# Reading a minibinder's interface with an Actinomycetes helix-turn-helix protein

The starting design is an 88-residue helical minibinder with no reliably predicted position on its target, a helix-turn-helix domain-containing protein from Actinomycetes.

Target sequence: MDRMARVPSPIAALVGSRIVARRKELGISAAELSRRSGVSAANISFYENGRSLMNIGSLLRIASALEIDPSVLLDGVQLAVTEQQEYRG

Starting binder: MNKELFKTYLYYNLMSLLGNNKKIRKEFKKFIKKFKKGEATEEDLLKFVTKAAKVLFGFDEDGNFGISLEDVVDVLIKIMKKYLKKLQ

Predicted complex (target, then binder):
């Protein structure tokens, strides 16, 4: 409430899980994703684990490396927030 | 890219940046003070938004998916203008 910059963790977790799922679908490692996208391996780890919400530039580069439209990574983001609020109010 | 999802993602990116980046948060607070005094200009808004956009975009070259730094700035200006209307 008192901090305008709080980012809901369900969003970061959802996007991160989609990166992992798509990467495994392609059969590539996190290191290979790092090489393809130009995003550091450390940041890939943070994003995959939901520890940080990736910036728009990283999203675009990762989506390109995963051979998908960025909207695939964001699909259901609004629903995930709504479900969390419905559960915990 | 789906425009609505893009706007939503940028909104959360901006919120995260304001929480996690001391320099951008300080610049935001300076701008808001100026705005509440009726002294903020469109140039002041553009300067703040451009600084935020550069951090959010990651300083990659333009055109990776037809989305440029300018596109990010334009959306962030719209987000900021809606927020500023609520302050009045």
């Amino acid at each position: 409430m008192d901090r305008m910059a709080r980012v809901p963790s369900p969003i970061a977790a959802l996007v991160g899980s989609r990166i992992v799922a798509r990467r495994k679908e392609l059969g590539i490692s996190a290191a290979e994703l790092s090489r393809r996208s130009g995003v550091s391996a450390a940041n890939i780890s943070f994003y995959e684990n939901g520890r940080s919400l990736m910036n728009i530039g990283s999203l675009l580069r990762i989506a390109s490396a995963l051979e998908i439209d960025p909207s695939v990574l964001l699909d259901g983001v609004q629903l995930a927030v709504t479900e969390q609020q419905e559960y915990r109010g | 890219m789906n425009k609505e999802l893009f706007k939503t993602y940028l909104y959360y990116n901006l919120m995260s940046l304001l929480g996690n980046n001391k320099k951008i948060r300080k610049e935001f607070k300076k701008f808001i003070k100026k705005f509440k005094k009726g002294e903020a200009t469109e140039e002041d808004l553009l300067k703040f938004v451009t600084k935020a956009a550069k951090v959010l975009f990651g300083f990659d070259e333009d055109g990776n998916f037809g989305i440029s730094l300018e596109d990010v700035v334009d959306v962030l200006i719209k987000i900021m203008k809606k927020y500023l209307k609520k302050l009045q």

All structures here are computed, and each change in binding reflects a model's assessment of the interface rather than a measurement.

## Y12L and F65N

This variant is predicted to be a stronger binder than the start, and becomes the running best. A defined pose appears, with the binder's L12, on helix 1, against target I11, L53 and V81. Its loop residue N65 hydrogen-bonds to the backbone of target L60 and touches P70. Leucine may fit that greasy patch better than the bulkier tyrosine, though either swap could be responsible.

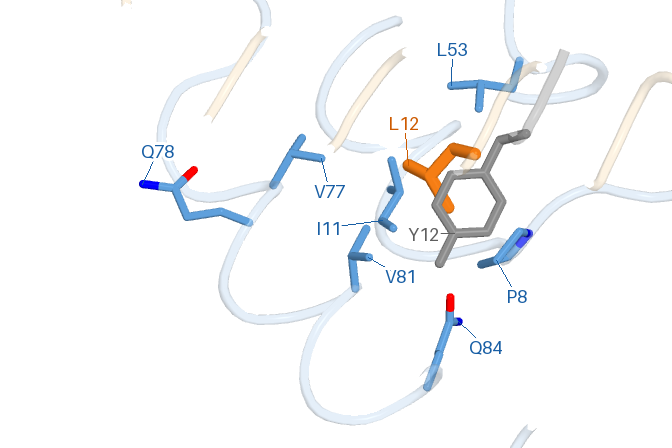
Y12L near target I11, L53 and V81, with the old side chain gray, the new one orange and target residues blue. Throughout, dashed lines are the polar contacts of just the one model drawn; the text counts only contacts that most of the models share.

## S16Q, L18V and N64I

With these swaps, the complex is expected to be far more stable, and all three carry forward. Binder S16 only grazed target V7, whereas the longer glutamine rests on it and hydrogen-bonds to the L53 backbone. Binder N64 brushed target L60, while isoleucine settles against both L60 and R61. Position 18 makes no lasting contact either way, so the added reach and hydrophobic contact are the likelier explanations.

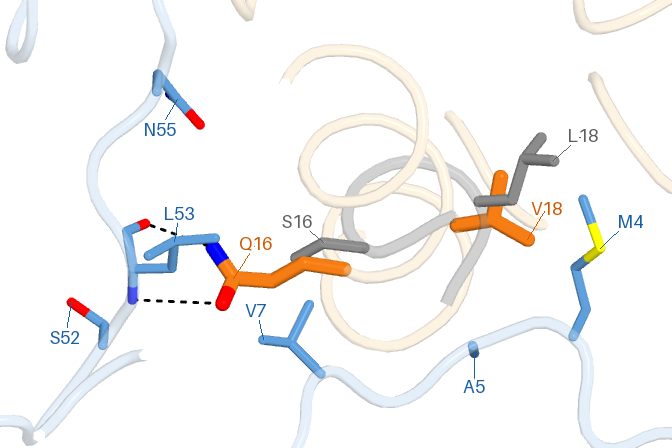
S16Q and L18V, with target V7, S52, L53 and N55.

## L5N, N13K and F57W

According to the prediction, this variant binds far worse than the running best. Binder N5 keeps target L74 and gains backbone hydrogen bonds, but loses S71. Binder K13 trades asparagine's bonds to the target M54 and I56 backbones for bonds to L53 and N55, and W57 adds contact with target G57 and L60. Elsewhere, binder L10 leaves target I56 and binder Q16 loses its hydrogen bond. The new contacts apparently fail to replace the old fit.

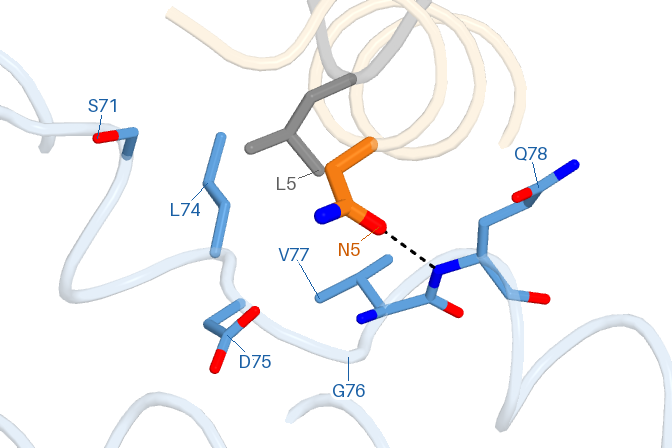
L5N beside target S71, L74, V77 and Q78.

## M1R, F6R and L56D

The model makes this a far weaker binder, with no dependable pose. In the running best, binder M1 lies on target P70, F6 on target I56, and L56 on target N55. Putting charges at all three hydrophobic positions probably makes them costly to bury.

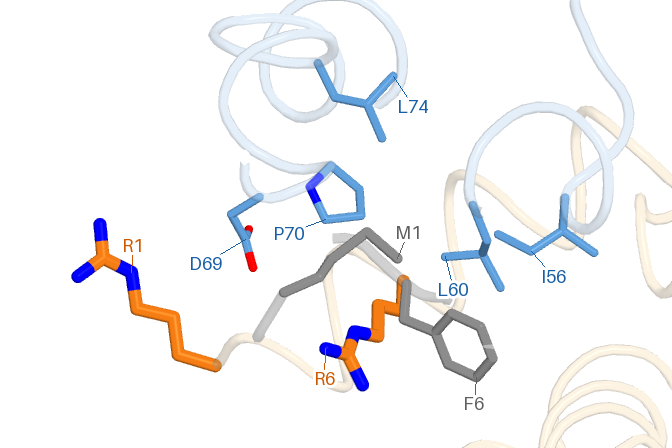
M1R and F6R laid onto the earlier pose, near target I56, L60 and P70.

## Y9A, M15F and Y83F

The predicted complex is far less stable, and its arrangement becomes uncertain. Binder Y9 had spanned target L53, M54, I56, L59 and L74, and hydrogen-bonded to the M54 backbone. Alanine cannot fill that space, making it the main suspect, since binder M15 only skimmed target R6 and Y83 had no regular contact.

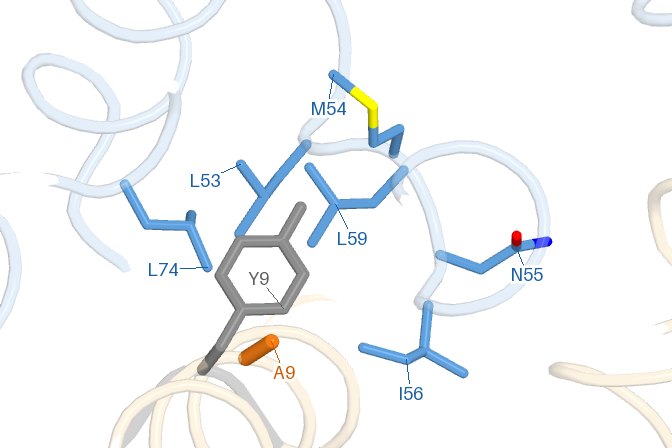
Y9A among target L53, M54, I56, L59 and L74.

## F6V, N13S and V18I

This variant is computed to bind far worse, without a settled pose. Valine offers less surface than the binder's F6 did to target I56. Serine is probably too short to copy N13, whose amide can both donate and accept hydrogen bonds with the target backbone. Binder V18 had no contact to lose.

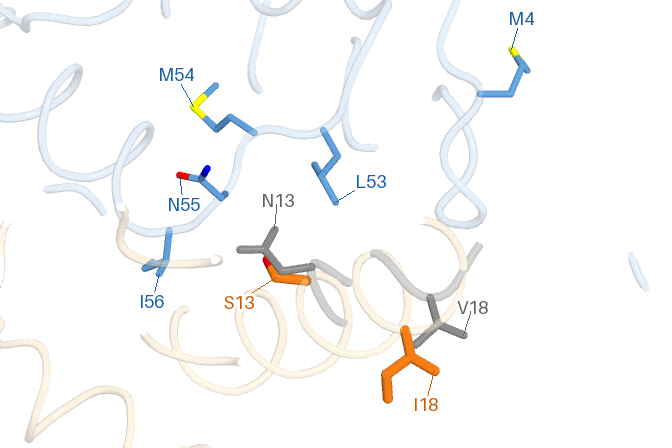
N13S and V18I, with target M54, N55 and I56.

## V18A and G19H

The result is predicted to be about as effective a binder as the running best, which stays unchanged. Binder position 18 remains off the interface, while H19 reaches target R6, a contact glycine lacked. That extra touch seems to be worth little.

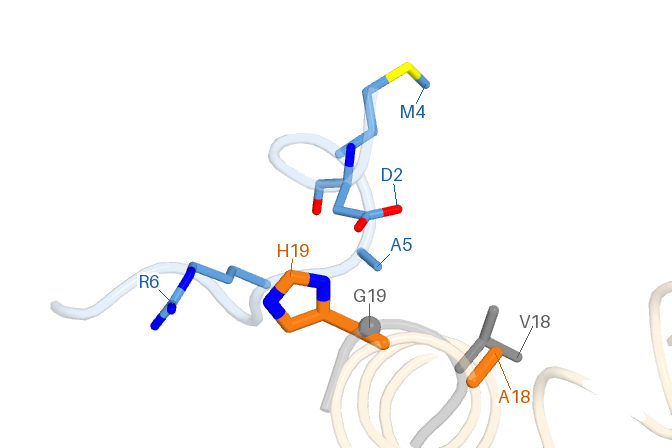
G19H and V18A near target M4, A5 and R6.

## Y9D, L56F and I64N

Give the binder these swaps and the modelled complex is far less stable, with no trustworthy placement. Aspartate puts a charge where binder Y9 met hydrophobic side chains, phenylalanine adds bulk beside target N55, and asparagine undoes the isoleucine that covered target L60 and R61. Any of them could hurt.

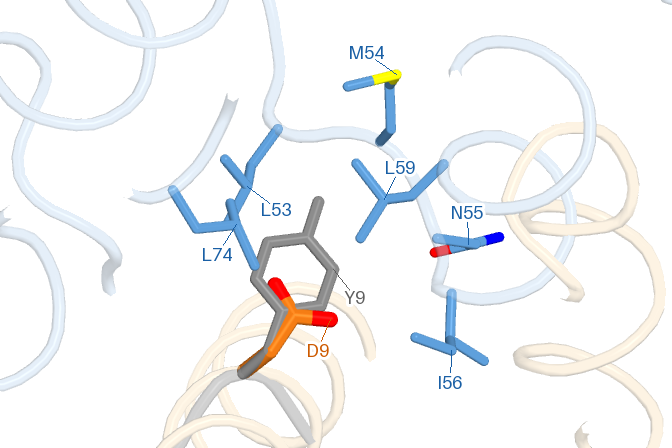
Y9D laid onto the earlier pose, among target L53, I56, L59 and L74.

## L5Q and N13D

The prediction has this variant binding worse than the running best. Binder Q5 only brushes target S71 and L74, where leucine sat firmly. Binder D13 keeps the bond to the target I56 backbone but loses the one to M54, as might be expected of a carboxylate with no hydrogen to donate. Binder L12 also slips off target L53 and V81.

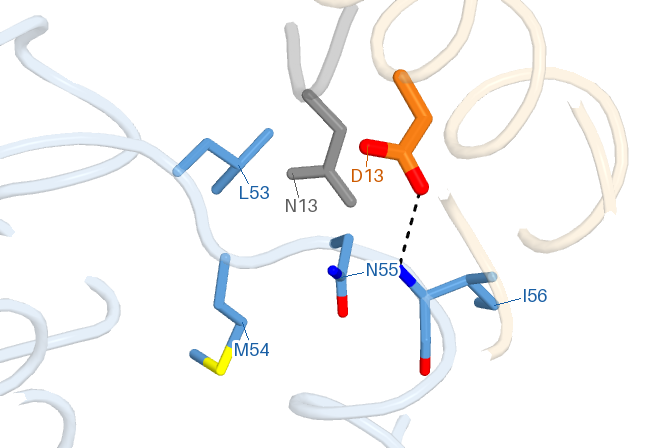
N13D beside target M54, N55 and I56.

## T8A, E43K and K78E

This variant is a stronger binder in the model, and becomes the running best. Binder T8 touched only target V81, while A8 nestles against V77, Q78 and V81. Binder N2 also gains a backbone hydrogen bond with target S71, and binder L5 reaches target D75. The smaller side chain may let helix 1 sit closer. Neither charge reversal makes a steady target contact, although an indirect contribution remains possible.

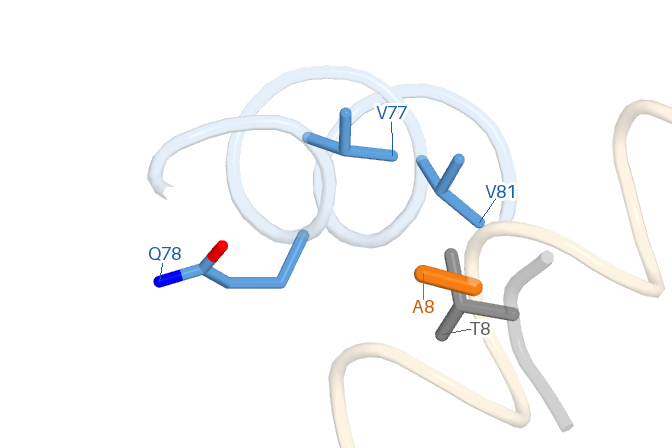
T8A with target V77, Q78 and V81.

## G19N, R25G and L46R

Here the complex is expected to be less stable. None of these binder positions holds a contact before or after, and the only loss is between binder N65 and target L60, so the contacts explain little. A mid-helix glycine or a charge replacing leucine might unsettle the binder's own fold.

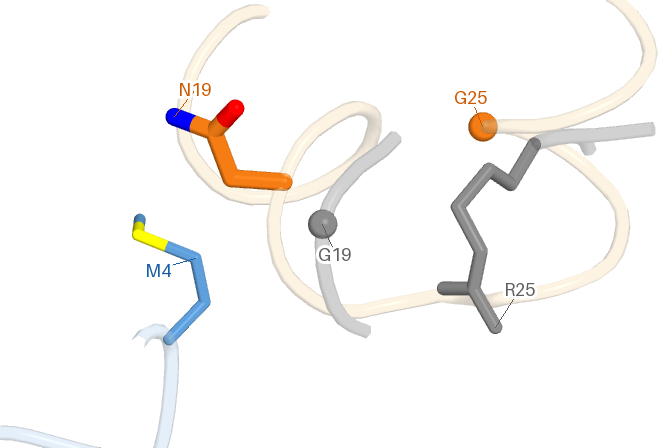
G19N and R25G, with target M4.

## A8N and Y9N

By the model's account, this variant binds far worse, and no clear pose survives. Asparagine may crowd the spot binder A8 occupies against target V77, Q78 and V81, while being too small and polar to replace Y9 next door.

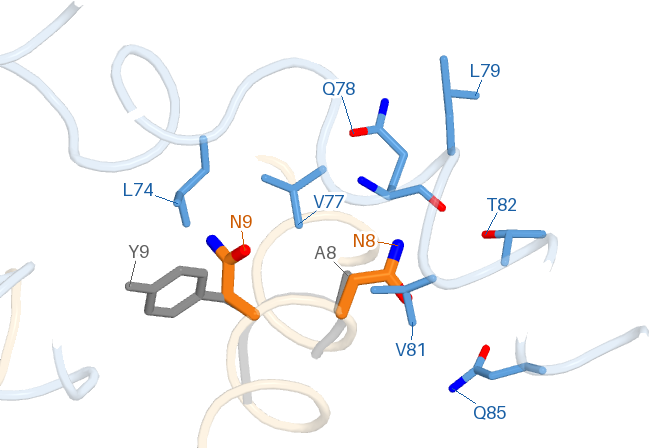
Y9N and A8N laid onto the earlier pose, near target L74, V77, Q78 and V81.

## Y11S and I64Q

This pair yields a weaker predicted binder. The binder's Y11 lay along target V81, Q84 and Q85, and serine keeps none of those contacts. Binder Q64 retains target L60 but gives up G57 and R61. Both swaps shed nonpolar contact area, which plausibly explains the decline.

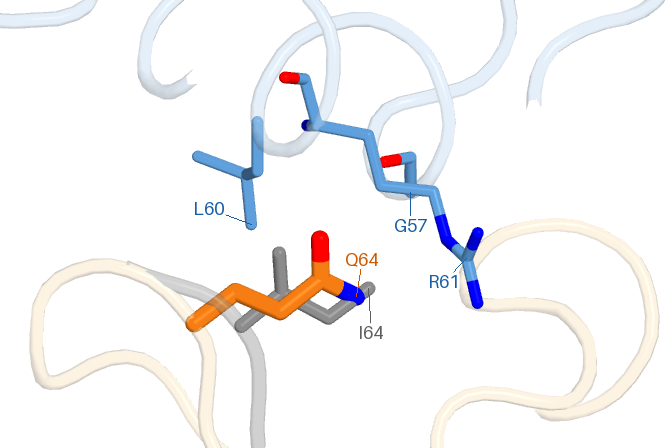
I64Q beside target G57, L60 and R61.

## Y9D, L10F and L56V

With these swaps, the computed complex is far less stable and cannot be placed with confidence. Aspartate again replaces the binder's well-connected Y9. The other swaps reshape binder residues that touched target I56 and N55, so their share of the damage is unclear.

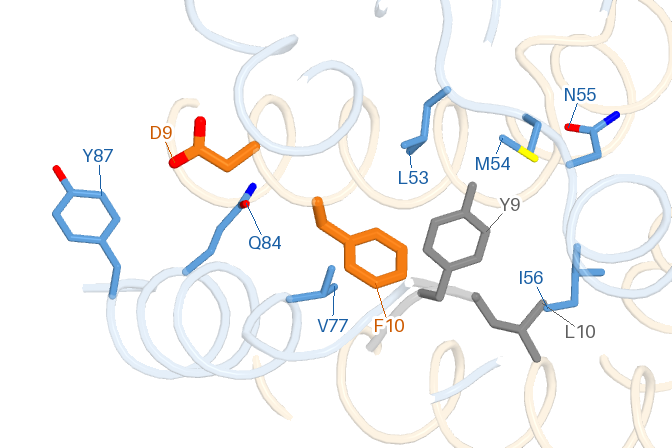
Y9D and L10F laid onto the earlier pose, near target L53, M54, N55 and I56.

## N2S, A8V and L56F

This variant is predicted to bind far worse. Binder S2 loses the backbone bond to target S71, and V8 loses target V77. Binder F56 keeps leucine's contacts and adds target I56, but binder L5 and N65 leave target D75 and P70, respectively. The bulkier residues may push the binder out of its seat.

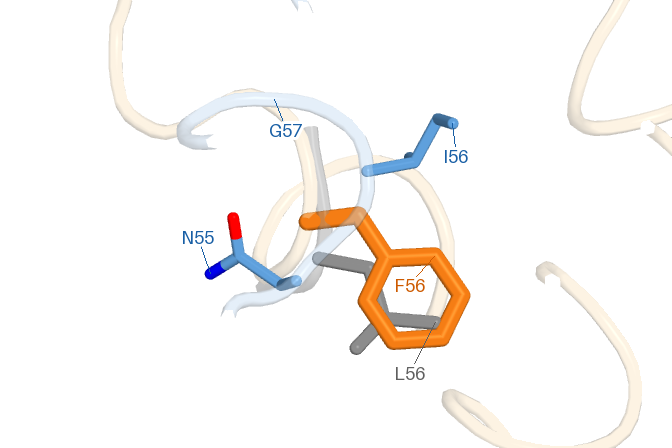
L56F against target N55, I56 and G57.

## N2S, N13D and L56F

The model gives a far weaker binder with an unresolved pose. Binder N2, N13 and L56 had all hydrogen-bonded with the target, L56 through its backbone. Losing the amide at 13 while adding bulk at 56 may disturb the same target stretch, M54 to G57, from two sides.

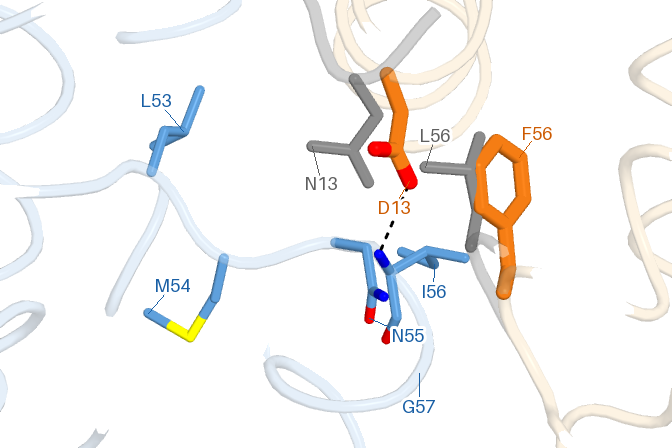
N13D and L56F along target L53 to G57.

## What this target wants from a binder

The best design overall carries T8A, Y12L, S16Q, L18V, E43K, N64I, F65N and K78E. It has a confidently modelled interface and is predicted to bind far better than the start.

Final binder: MNKELFKAYLYLNLMQLVGNNKKIRKEFKKFIKKFKKGEATEKDLLKFVTKAAKVLFGFDEDGINGISLEDVVDVLIEIMKKYLKKLQ

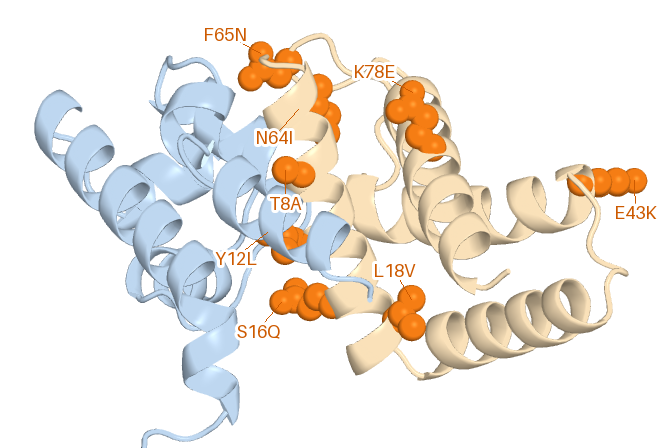
The final complex, with the target pale blue, the binder pale orange and side chains that differ from the start as orange spheres.

Swaps always came in groups, so individual preferences are inferences. The predictions favor a largely hydrophobic face on binder helix 1: L5 against target L74, F6 and L10 against target I56, Y11 along target V81 to Q85, and L12 on target I11, L53 and V81. They favor a small alanine at binder position 8 beside the large Y9, which fills the space among target L53, I56, L59 and L74.

For the exposed backbone of target L53 to I56, they favor neutral amides, the binder's N13 and Q16. Around target N55 to R61, they favor binder L56, F57 and I64. The binder's N65 also hydrogen-bonds to target S64, and its D60 forms a salt bridge with target R61.

Every variant replacing binder Y9, N13 or L56 fares worse in the model. The predictions also argue against polar residues at binder positions 5 and 64, extra bulk at 8, and charges on the hydrophobic face, even when such a swap brings a new contact.